# Antibody recognition of polyhydroxyalkanoic acid system protein

The target was polyhydroxyalkanoic acid system protein: MSVIDVHRAHSLDKAHAREAAETLAQDLSRQFDVNYQWEGDVLRFKRSGVRGQLTIDHNDLHIHLELGMLLRPFKSRIEQEIHSQLDQIIQA

The starting antibody Fv, numbered sequentially along each chain, was: VH: QVQLVQSGAEVKKPGASVKVSCKAFGYNLELYLIHWVRQAPGQGLEWVGWIFWDTGITNYAQKFQGRVTMTRDTSISTAYMELSRLRSDDTAVYYCARSVLLPSANEIWGQGTMVTVSS VL: DIQMTQSPSSVSASVGDRVTIACRASESVGGNLNWYQQRPGKAPQLLIYAKNNLYSGVPSRFSGSGSGTDFTLTINSLQPEDFATYYCQQFGQLPVTFGGGTKLEIK

In silico complex, binder last:
Amino acid sequence: MSVIDVHRAHSLDKAHAREAAETLAQDLSRQFDVNYQWEGDVLRFKRSGVRGQLTIDHNDLHIHLELGMLLRPFKSRIEQEIHSQLDQIIQA
Amino acid sequence: QVQLVQSGAEVKKPGASVKVSCKAFGYNLELYLIHWVRQAPGQGLEWVGWIFWDTGITNYAQKFQGRVTMTRDTSISTAYMELSRLRSDDTAVYYCARSVLLPSANEIWGQGTMVTVSS
Amino acid sequence: DIQMTQSPSSVSASVGDRVTIACRASESVGGNLNWYQQRPGKAPQLLIYAKNNLYSGVPSRFSGSGSGTDFTLTINSLQPEDFATYYCQQFGQLPVTFGGGTKLEIK
């Protein structure tokens, strides 16, 4: 099991942080064709081959993805994409 | 709209090689796979392999390992499949198709390229 | 390799009928099963992805169900354009494998 674990500092209020998280989730959903749902301030992804969550804290946005065997070769590129999207969404 | 346009039909003799191209139009920077799938006349679909567009990482069906090479040229948005040491049972329509990384659902297909292998 | 068995291999039906097509995997693929429609002389087109998700633009008369090893494509109230060959495809393990196809013909 390969793990992507990304923390991104932010100074957004809760509403804007939630909006940023939703934007990232929509992009990941399109790229992996996964569903996501909110459980409080945690956004969960679930699909065979990918499991994870996005947690919103007052100054941190935490993405934790567990990649199944089929996605292991792509880990670095997926992580780069997450960083790139976060750069665009939070601090361009 | 995203389209995949393949090169034209090929007629080859046994022992030769064929290289089929698949050009993407209307595309952007997404993480995706290009699959190659073939269909012999009157038969079902058979997966040949995939290439990860971004890095060029490939995976081939065991049946084709050693005879197939998949490449891409990002500067012209084109993927290639080359099949060597052709034999008559390689006669088929060869499709390229695009999917996201999972569930590997081929949402956009090329029109197909007929490859005929005959002596 | 995971073997995908479709049944029936062909079916005759009339416009307005309800048709089901079965796909069985030799071992579990979880929910990693896709369905394609192929009209004669055309490339396949995606209908259903990840067992039960309707692809954009596909009519709601198509539905998918099942999990693990047993999957079903259902077409409610057949239309003239639905007469085609249907393929299931798994992506639970490499290599990717397809079912043998089910040809749906007009009665």

All the structures and binding outcomes described here came from computation, and none was measured.

## Hydrophobic side chains across the binding loops

Mutating light-chain Phe91 to Ile in CDR-L3 reduced predicted binding relative to the starting design, which served as the template (the best design so far). An aromatic ring gave way to a smaller, branched side chain, but neither antibody could be placed reliably on the target, so no contact explained the loss.

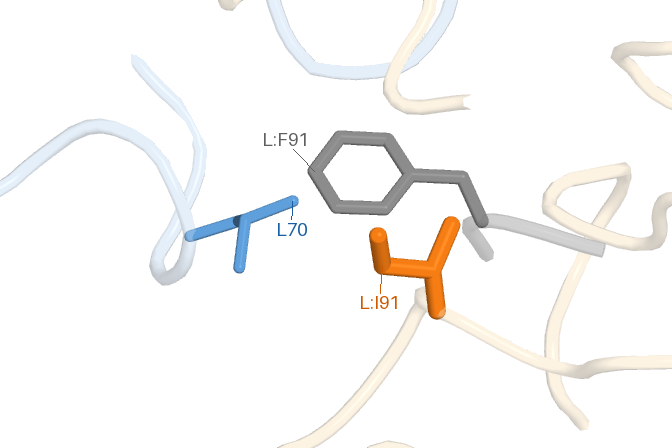
Light-chain Phe91 to Ile is shown near target Leu70, with the old side chain gray, the new one orange and the target blue. Each close-up shows one of several predicted models, with close polar atoms joined by dashes; a bond that most other predictions lack is treated as absent in the text.

Heavy-chain Trp50 to Tyr, in CDR-H2, made the modelled interaction weaker. The position remained aromatic but offered less surface. With the binding geometry uncertain before and after, the structural cause stayed open.

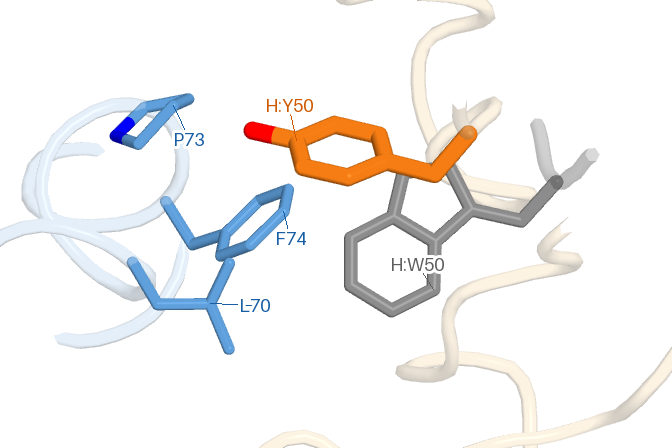
Heavy-chain Trp50 to Tyr is shown with target Leu70, Pro73 and Phe74.

Heavy-chain Leu101 to Phe, in CDR-H3, was expected to reduce affinity. The bulkier side chain did not settle the antibody into a dependable orientation, leaving no contacts to compare.

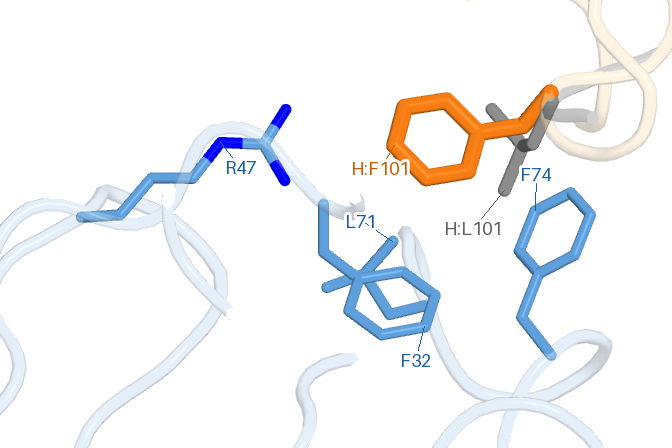
Heavy-chain Leu101 to Phe appears with target Phe32, Arg47, Leu71 and Phe74, with the template superimposed on the variant's pose.

With heavy-chain Leu31 to Gln, in CDR-H1, predicted binding was reduced. A polar amide replaced a hydrophobic branch, and the placement remained too doubtful to interpret. The starting design was still the template.

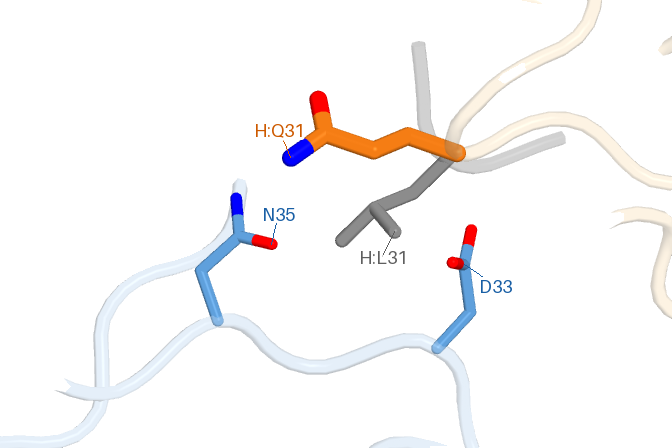
Heavy-chain Leu31 to Gln appears with target Asp33 and Asn35, with the template superimposed on the variant's pose.

## CDR-H3 and the helix around target Arg30

Heavy-chain Val100 to Lys made the modelled interaction much stronger. Unlike the valine-bearing template, the variant had a well-defined placement, in which the lysine formed a hydrogen bond to the backbone of target Arg30. Carbonyls near the end of a helix often lack partners, and lysine has both the reach and the donor group to supply one, whereas valine has neither. This bond may have helped anchor the loop. The variant became the template.

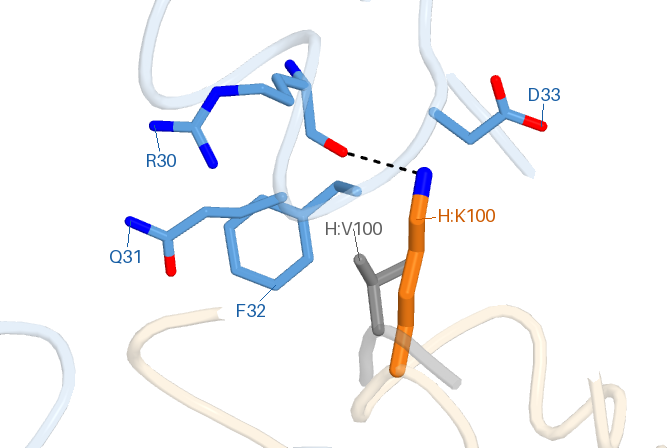
Heavy-chain Val100 to Lys is shown beside target Arg30, Gln31, Phe32 and Asp33.

## CDR-H2 against target Phe74 and Arg77

Heavy-chain Phe52 to Ser reduced predicted binding and was not kept. The ring had rested against target Phe74 and Arg77, while serine retained only the Phe74 contact. Heavy-chain Leu33 also left target Phe74, heavy-chain Leu101 left target Ile78, and light-chain Tyr49 lost its hydrogen bond to target Asp33. New contacts, including a salt bridge from heavy-chain Glu30 to target Arg77, did not compensate. A broad ring probably suited this helical surface better than a small hydroxyl group.

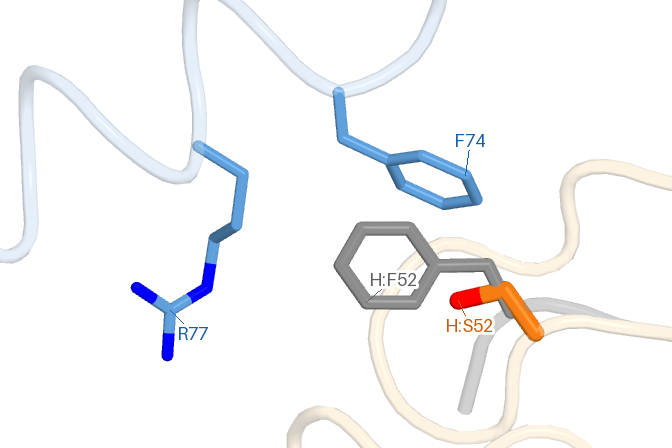
Heavy-chain Phe52 to Ser is shown with target Phe74 and Arg77.

## CDR-L2 and the strand bearing target Arg47

Light-chain Ala50 to Gln left predicted binding essentially unchanged, and the template kept its alanine. That methyl group only grazed target Arg47. Glutamine reached far enough to form a hydrogen bond with it, and heavy-chain Leu102 came to lie against the same arginine. A neutral hydrogen bond may have done little more than replace the bonds both partners would otherwise make with water.

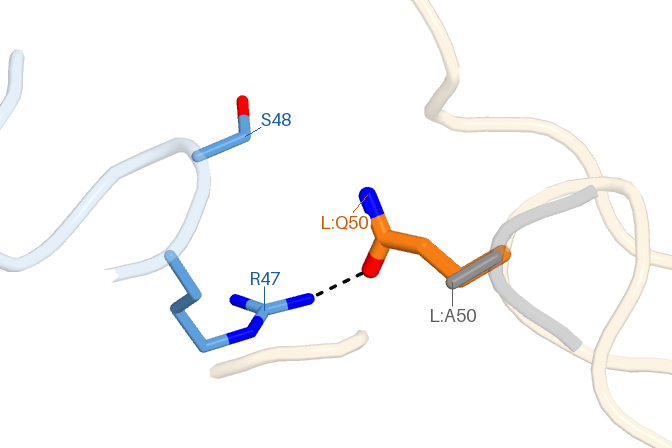
Light-chain Ala50 to Gln is drawn next to target Arg47 and Ser48.

Light-chain Ala50 to Glu improved predicted binding and was carried forward. The glancing contact with target Arg47 became a salt bridge, although the new carboxylate also lay near the negative charge of target Asp33. Heavy-chain Leu102 gained packing against target Arg47 and Leu70, as did heavy-chain Thr55 against target Arg77. Heavy-chain Leu101 lost contact with target Ile78, and light-chain Asn32 its hydrogen bond to target Ser48. Because glutamate and glutamine are similar in size, the comparison pointed to charge as the useful property, with attraction to the arginine apparently outweighing repulsion from the aspartate.

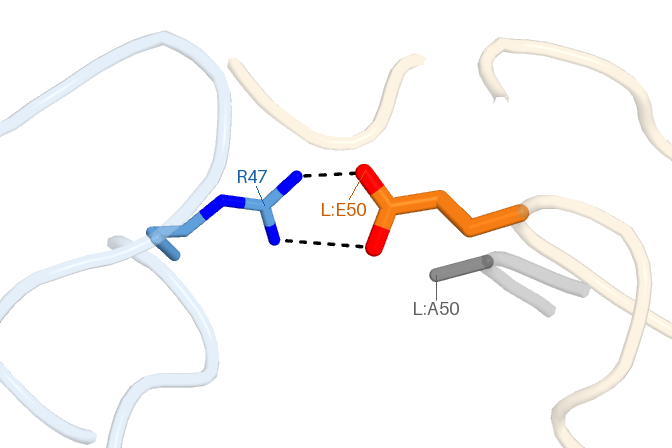
Light-chain Ala50 to Glu is drawn next to target Arg47.

## The heavy chain along the helix bearing target Phe74

Heavy-chain Leu33 to Gly, in CDR-H1, was expected to reduce affinity sharply. Leucine had pressed against target Phe74, and without it the antibody could no longer be positioned with confidence. Removing the side chain may have left a gap beside the target's ring or loosened the loop, but the uncertain structure could not distinguish these explanations.

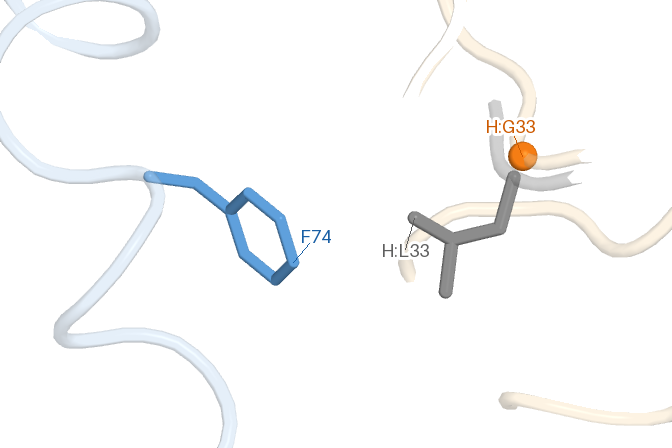
Heavy-chain Leu33 to Gly appears with target Phe74, with the variant superimposed on the template's pose.

The modelled interaction became weaker with heavy-chain Asp54 to Tyr, in CDR-H2. Aspartate had both lain against target Arg77 and formed a salt bridge with it. Tyrosine preserved only the packing, while heavy-chain Leu31 and Leu101 gained contact with target Ile78. The charge pair seemed to be worth more than the added hydrophobic contact, and the template was unaltered.

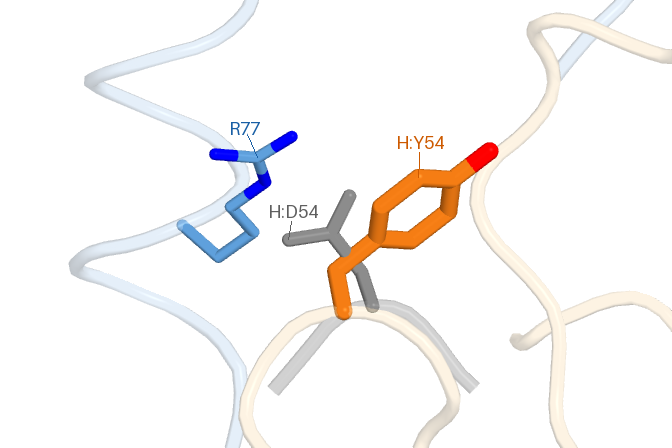
Heavy-chain Asp54 to Tyr is shown beside target Arg77.

## The surface from target Asp33 to Leu70

Light-chain Tyr49 to Leu, a framework mutation, reduced predicted binding. Tyrosine had made a hydrogen bond to Asp33 in a target loop, whereas leucine, shorter and without a donor, scarcely reached it. Additional heavy-chain packing around target Ile78 and Glu81 did not make up the difference, suggesting that the aspartate was better served by a polar partner.

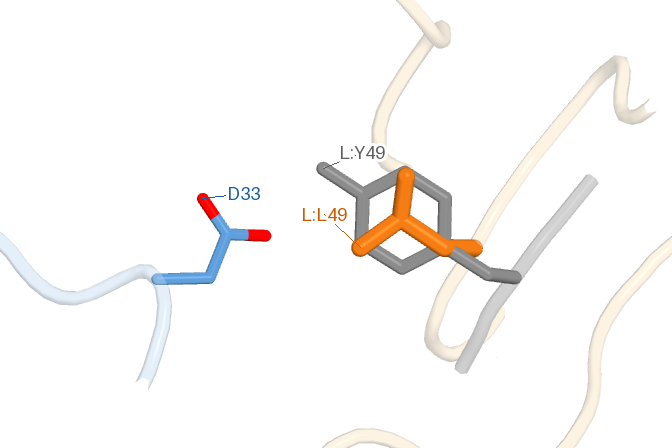
Light-chain Tyr49 to Leu is shown with target Asp33.

Light-chain Gly92 to Leu, in CDR-L3, weakened the modelled interaction. Glycine had made only marginal contact with target Leu70, and the larger leucine merely brushed target Met69 and Leu70. Meanwhile, heavy-chain Leu102 exchanged target Arg47 and Leu70 for target Phe32 and Val50, and heavy-chain Pro103 settled against target Asp33. The added bulk may have disturbed the seating of CDR-H3 while contributing little itself.

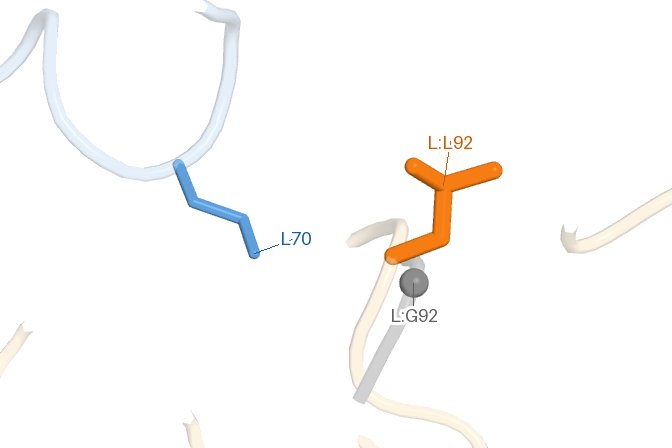
Light-chain Gly92 to Leu is drawn near target Leu70.

Heavy-chain Leu102 to Phe, in CDR-H3, was expected to reduce affinity. Leucine had fitted among target Arg47, Gly49, Leu70 and Leu71. Phenylalanine kept target Gly49 and Leu71 and added Ser48, but lost Arg47 and Leu70. Although heavy-chain Leu101 regained target Ile78, the flat ring appeared to match this site less well than a branched chain. None of these mutations entered the template.

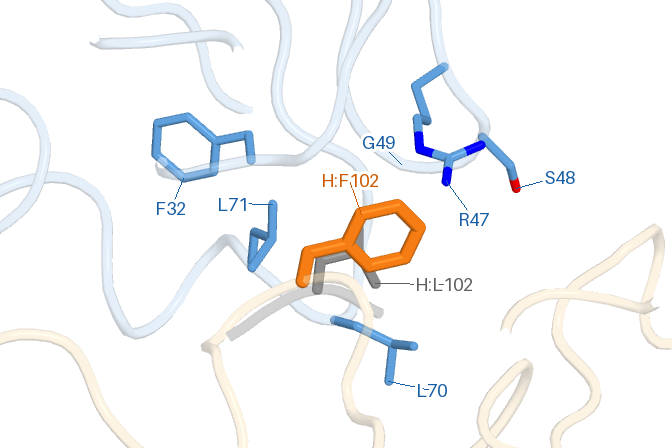
Heavy-chain Leu102 to Phe is shown among target Phe32, Arg47, Ser48, Gly49, Leu70 and Leu71.

## CDR-H1 near target Arg77 and Glu81

Heavy-chain Glu30 to Ser was expected to enhance affinity, and this variant became the template. The glutamate had sat close to the like charge of target Glu81. Serine removed that pairing and formed a hydrogen bond to target Arg77. Heavy-chain Leu31 now lay against target Glu81 and heavy-chain Ile57 against target Pro73 and Phe74, while heavy-chain Thr55 lost its packing with target Arg77. Relief of repulsion probably combined with the new bond to let the neighbouring loops fit more closely.

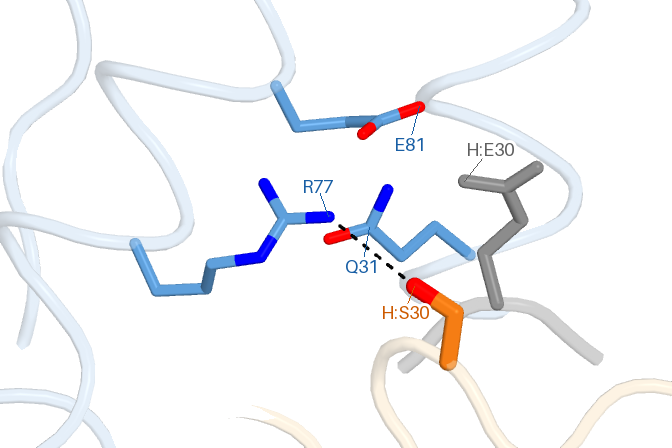
Heavy-chain Glu30 to Ser is shown with target Gln31, Arg77 and Glu81.

## The CDR-H3 backbone

Heavy-chain Pro103 to Gly reduced predicted binding and was set aside. Proline had only skimmed target Phe32, Asp33 and Arg47, and glycine retained just a faint contact with the arginine. Farther away, heavy-chain Ile57 lost target Phe74, heavy-chain Leu102 lost target Leu70, and light-chain Tyr49 lost its hydrogen bond to target Asp33. Other contacts formed, including a hydrogen bond from light-chain Asn32 to target Ser48. Such scattered changes suggested that proline mattered mainly by holding the loop in shape.

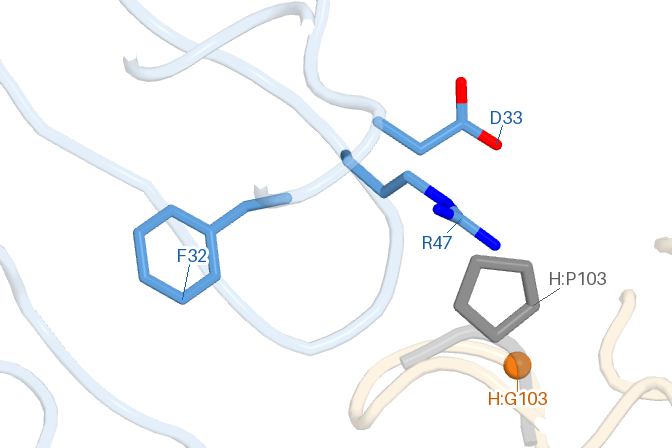
Heavy-chain Pro103 to Gly is drawn with target Phe32, Asp33 and Arg47.

## Side-chain shape in CDR-H2

With heavy-chain Phe52 to Met, the modelled interaction got weaker. Both side chains lay against target Phe74 and Arg77, so their direct partners did not explain the difference. Heavy-chain Ser30 switched its hydrogen bonding from target Arg77 to Gln31 and Glu81, heavy-chain Ile57 left target Pro73, and heavy-chain Thr55 gained packing with target Arg77. Together with the serine variant at position 52, this suggested a preference for a rigid aromatic face that a flexible hydrophobic chain could not satisfy.

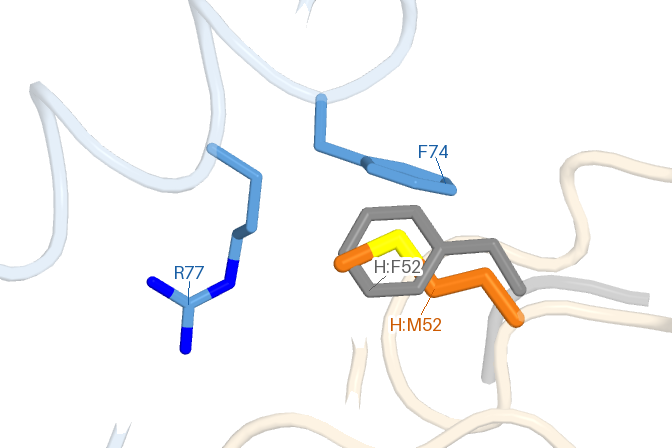
Heavy-chain Phe52 to Met is shown with target Phe74 and Arg77.

Heavy-chain Thr55 to Phe greatly reduced predicted binding. Threonine had been only just in contact with target Arg77, yet the variant had no trustworthy placement on the target. The large ring may have crowded the helix or distorted the loop, though no reliable contacts supported either explanation.

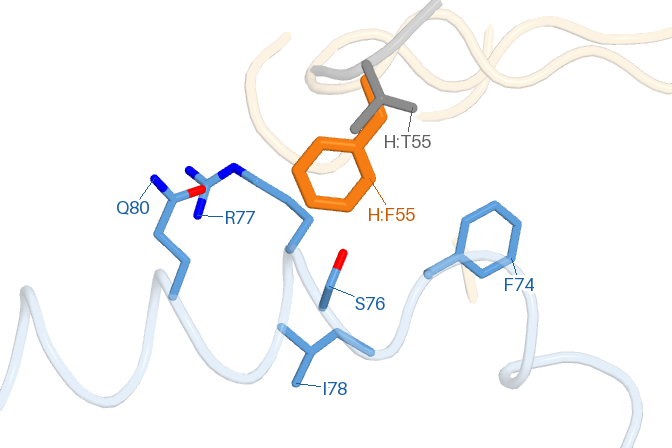
Heavy-chain Thr55 to Phe appears with target Phe74, Ser76, Arg77, Ile78 and Gln80, with the variant superimposed on the template's pose.

## The interface as a whole

The best design combined heavy-chain Val100 to Lys, light-chain Ala50 to Glu and heavy-chain Glu30 to Ser. Its interface was modelled with confidence, and its predicted binding was far stronger than that of the starting design.

Its sequence was: VH: QVQLVQSGAEVKKPGASVKVSCKAFGYNLSLYLIHWVRQAPGQGLEWVGWIFWDTGITNYAQKFQGRVTMTRDTSISTAYMELSRLRSDDTAVYYCARSKLLPSANEIWGQGTMVTVSS VL: DIQMTQSPSSVSASVGDRVTIACRASESVGGNLNWYQQRPGKAPQLLIYEKNNLYSGVPSRFSGSGSGTDFTLTINSLQPEDFATYYCQQFGQLPVTFGGGTKLEIK

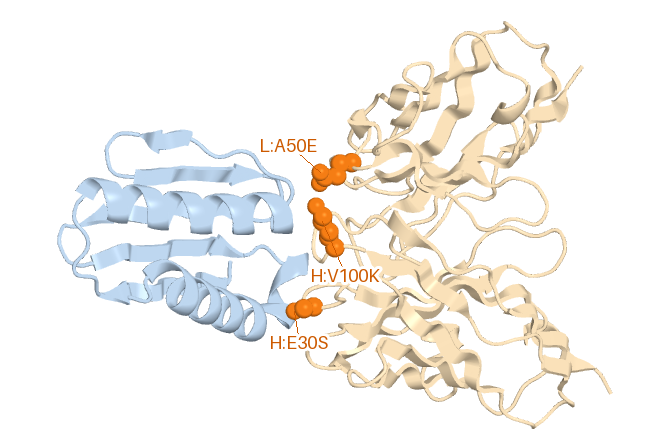
The final complex is shown with the target pale blue, the antibody pale orange and the side chains that differ from the start as orange spheres.

The predictions favored a hydrophobic centre built around target Phe74, which was met by heavy-chain Leu33, Trp50, Phe52, Ile57 and Leu101. Beside it, light-chain Phe91 covered target Leu70, and heavy-chain Leu102 spanned target Arg47, Gly49, Leu70 and Leu71. Shape appeared to matter: the existing rings were preferred at heavy-chain 50 and 52 and light-chain 91, and leucine at heavy-chain 31, 33, 101 and 102.

Around that centre, they favored an acidic partner for target Arg47 (light-chain Glu50) and another for target Arg77 (heavy-chain Asp54). They also favored a long hydrogen-bond donor at heavy-chain 100 for the backbone of target Arg30, tyrosine at light-chain 49 for target Asp33, and a small, neutral polar residue at heavy-chain 30. They weighed against a negative charge beside target Glu81, glycine in place of heavy-chain Leu33 or Pro103, and extra bulk at heavy-chain 55 or light-chain 92, even though those last two positions made little direct contact.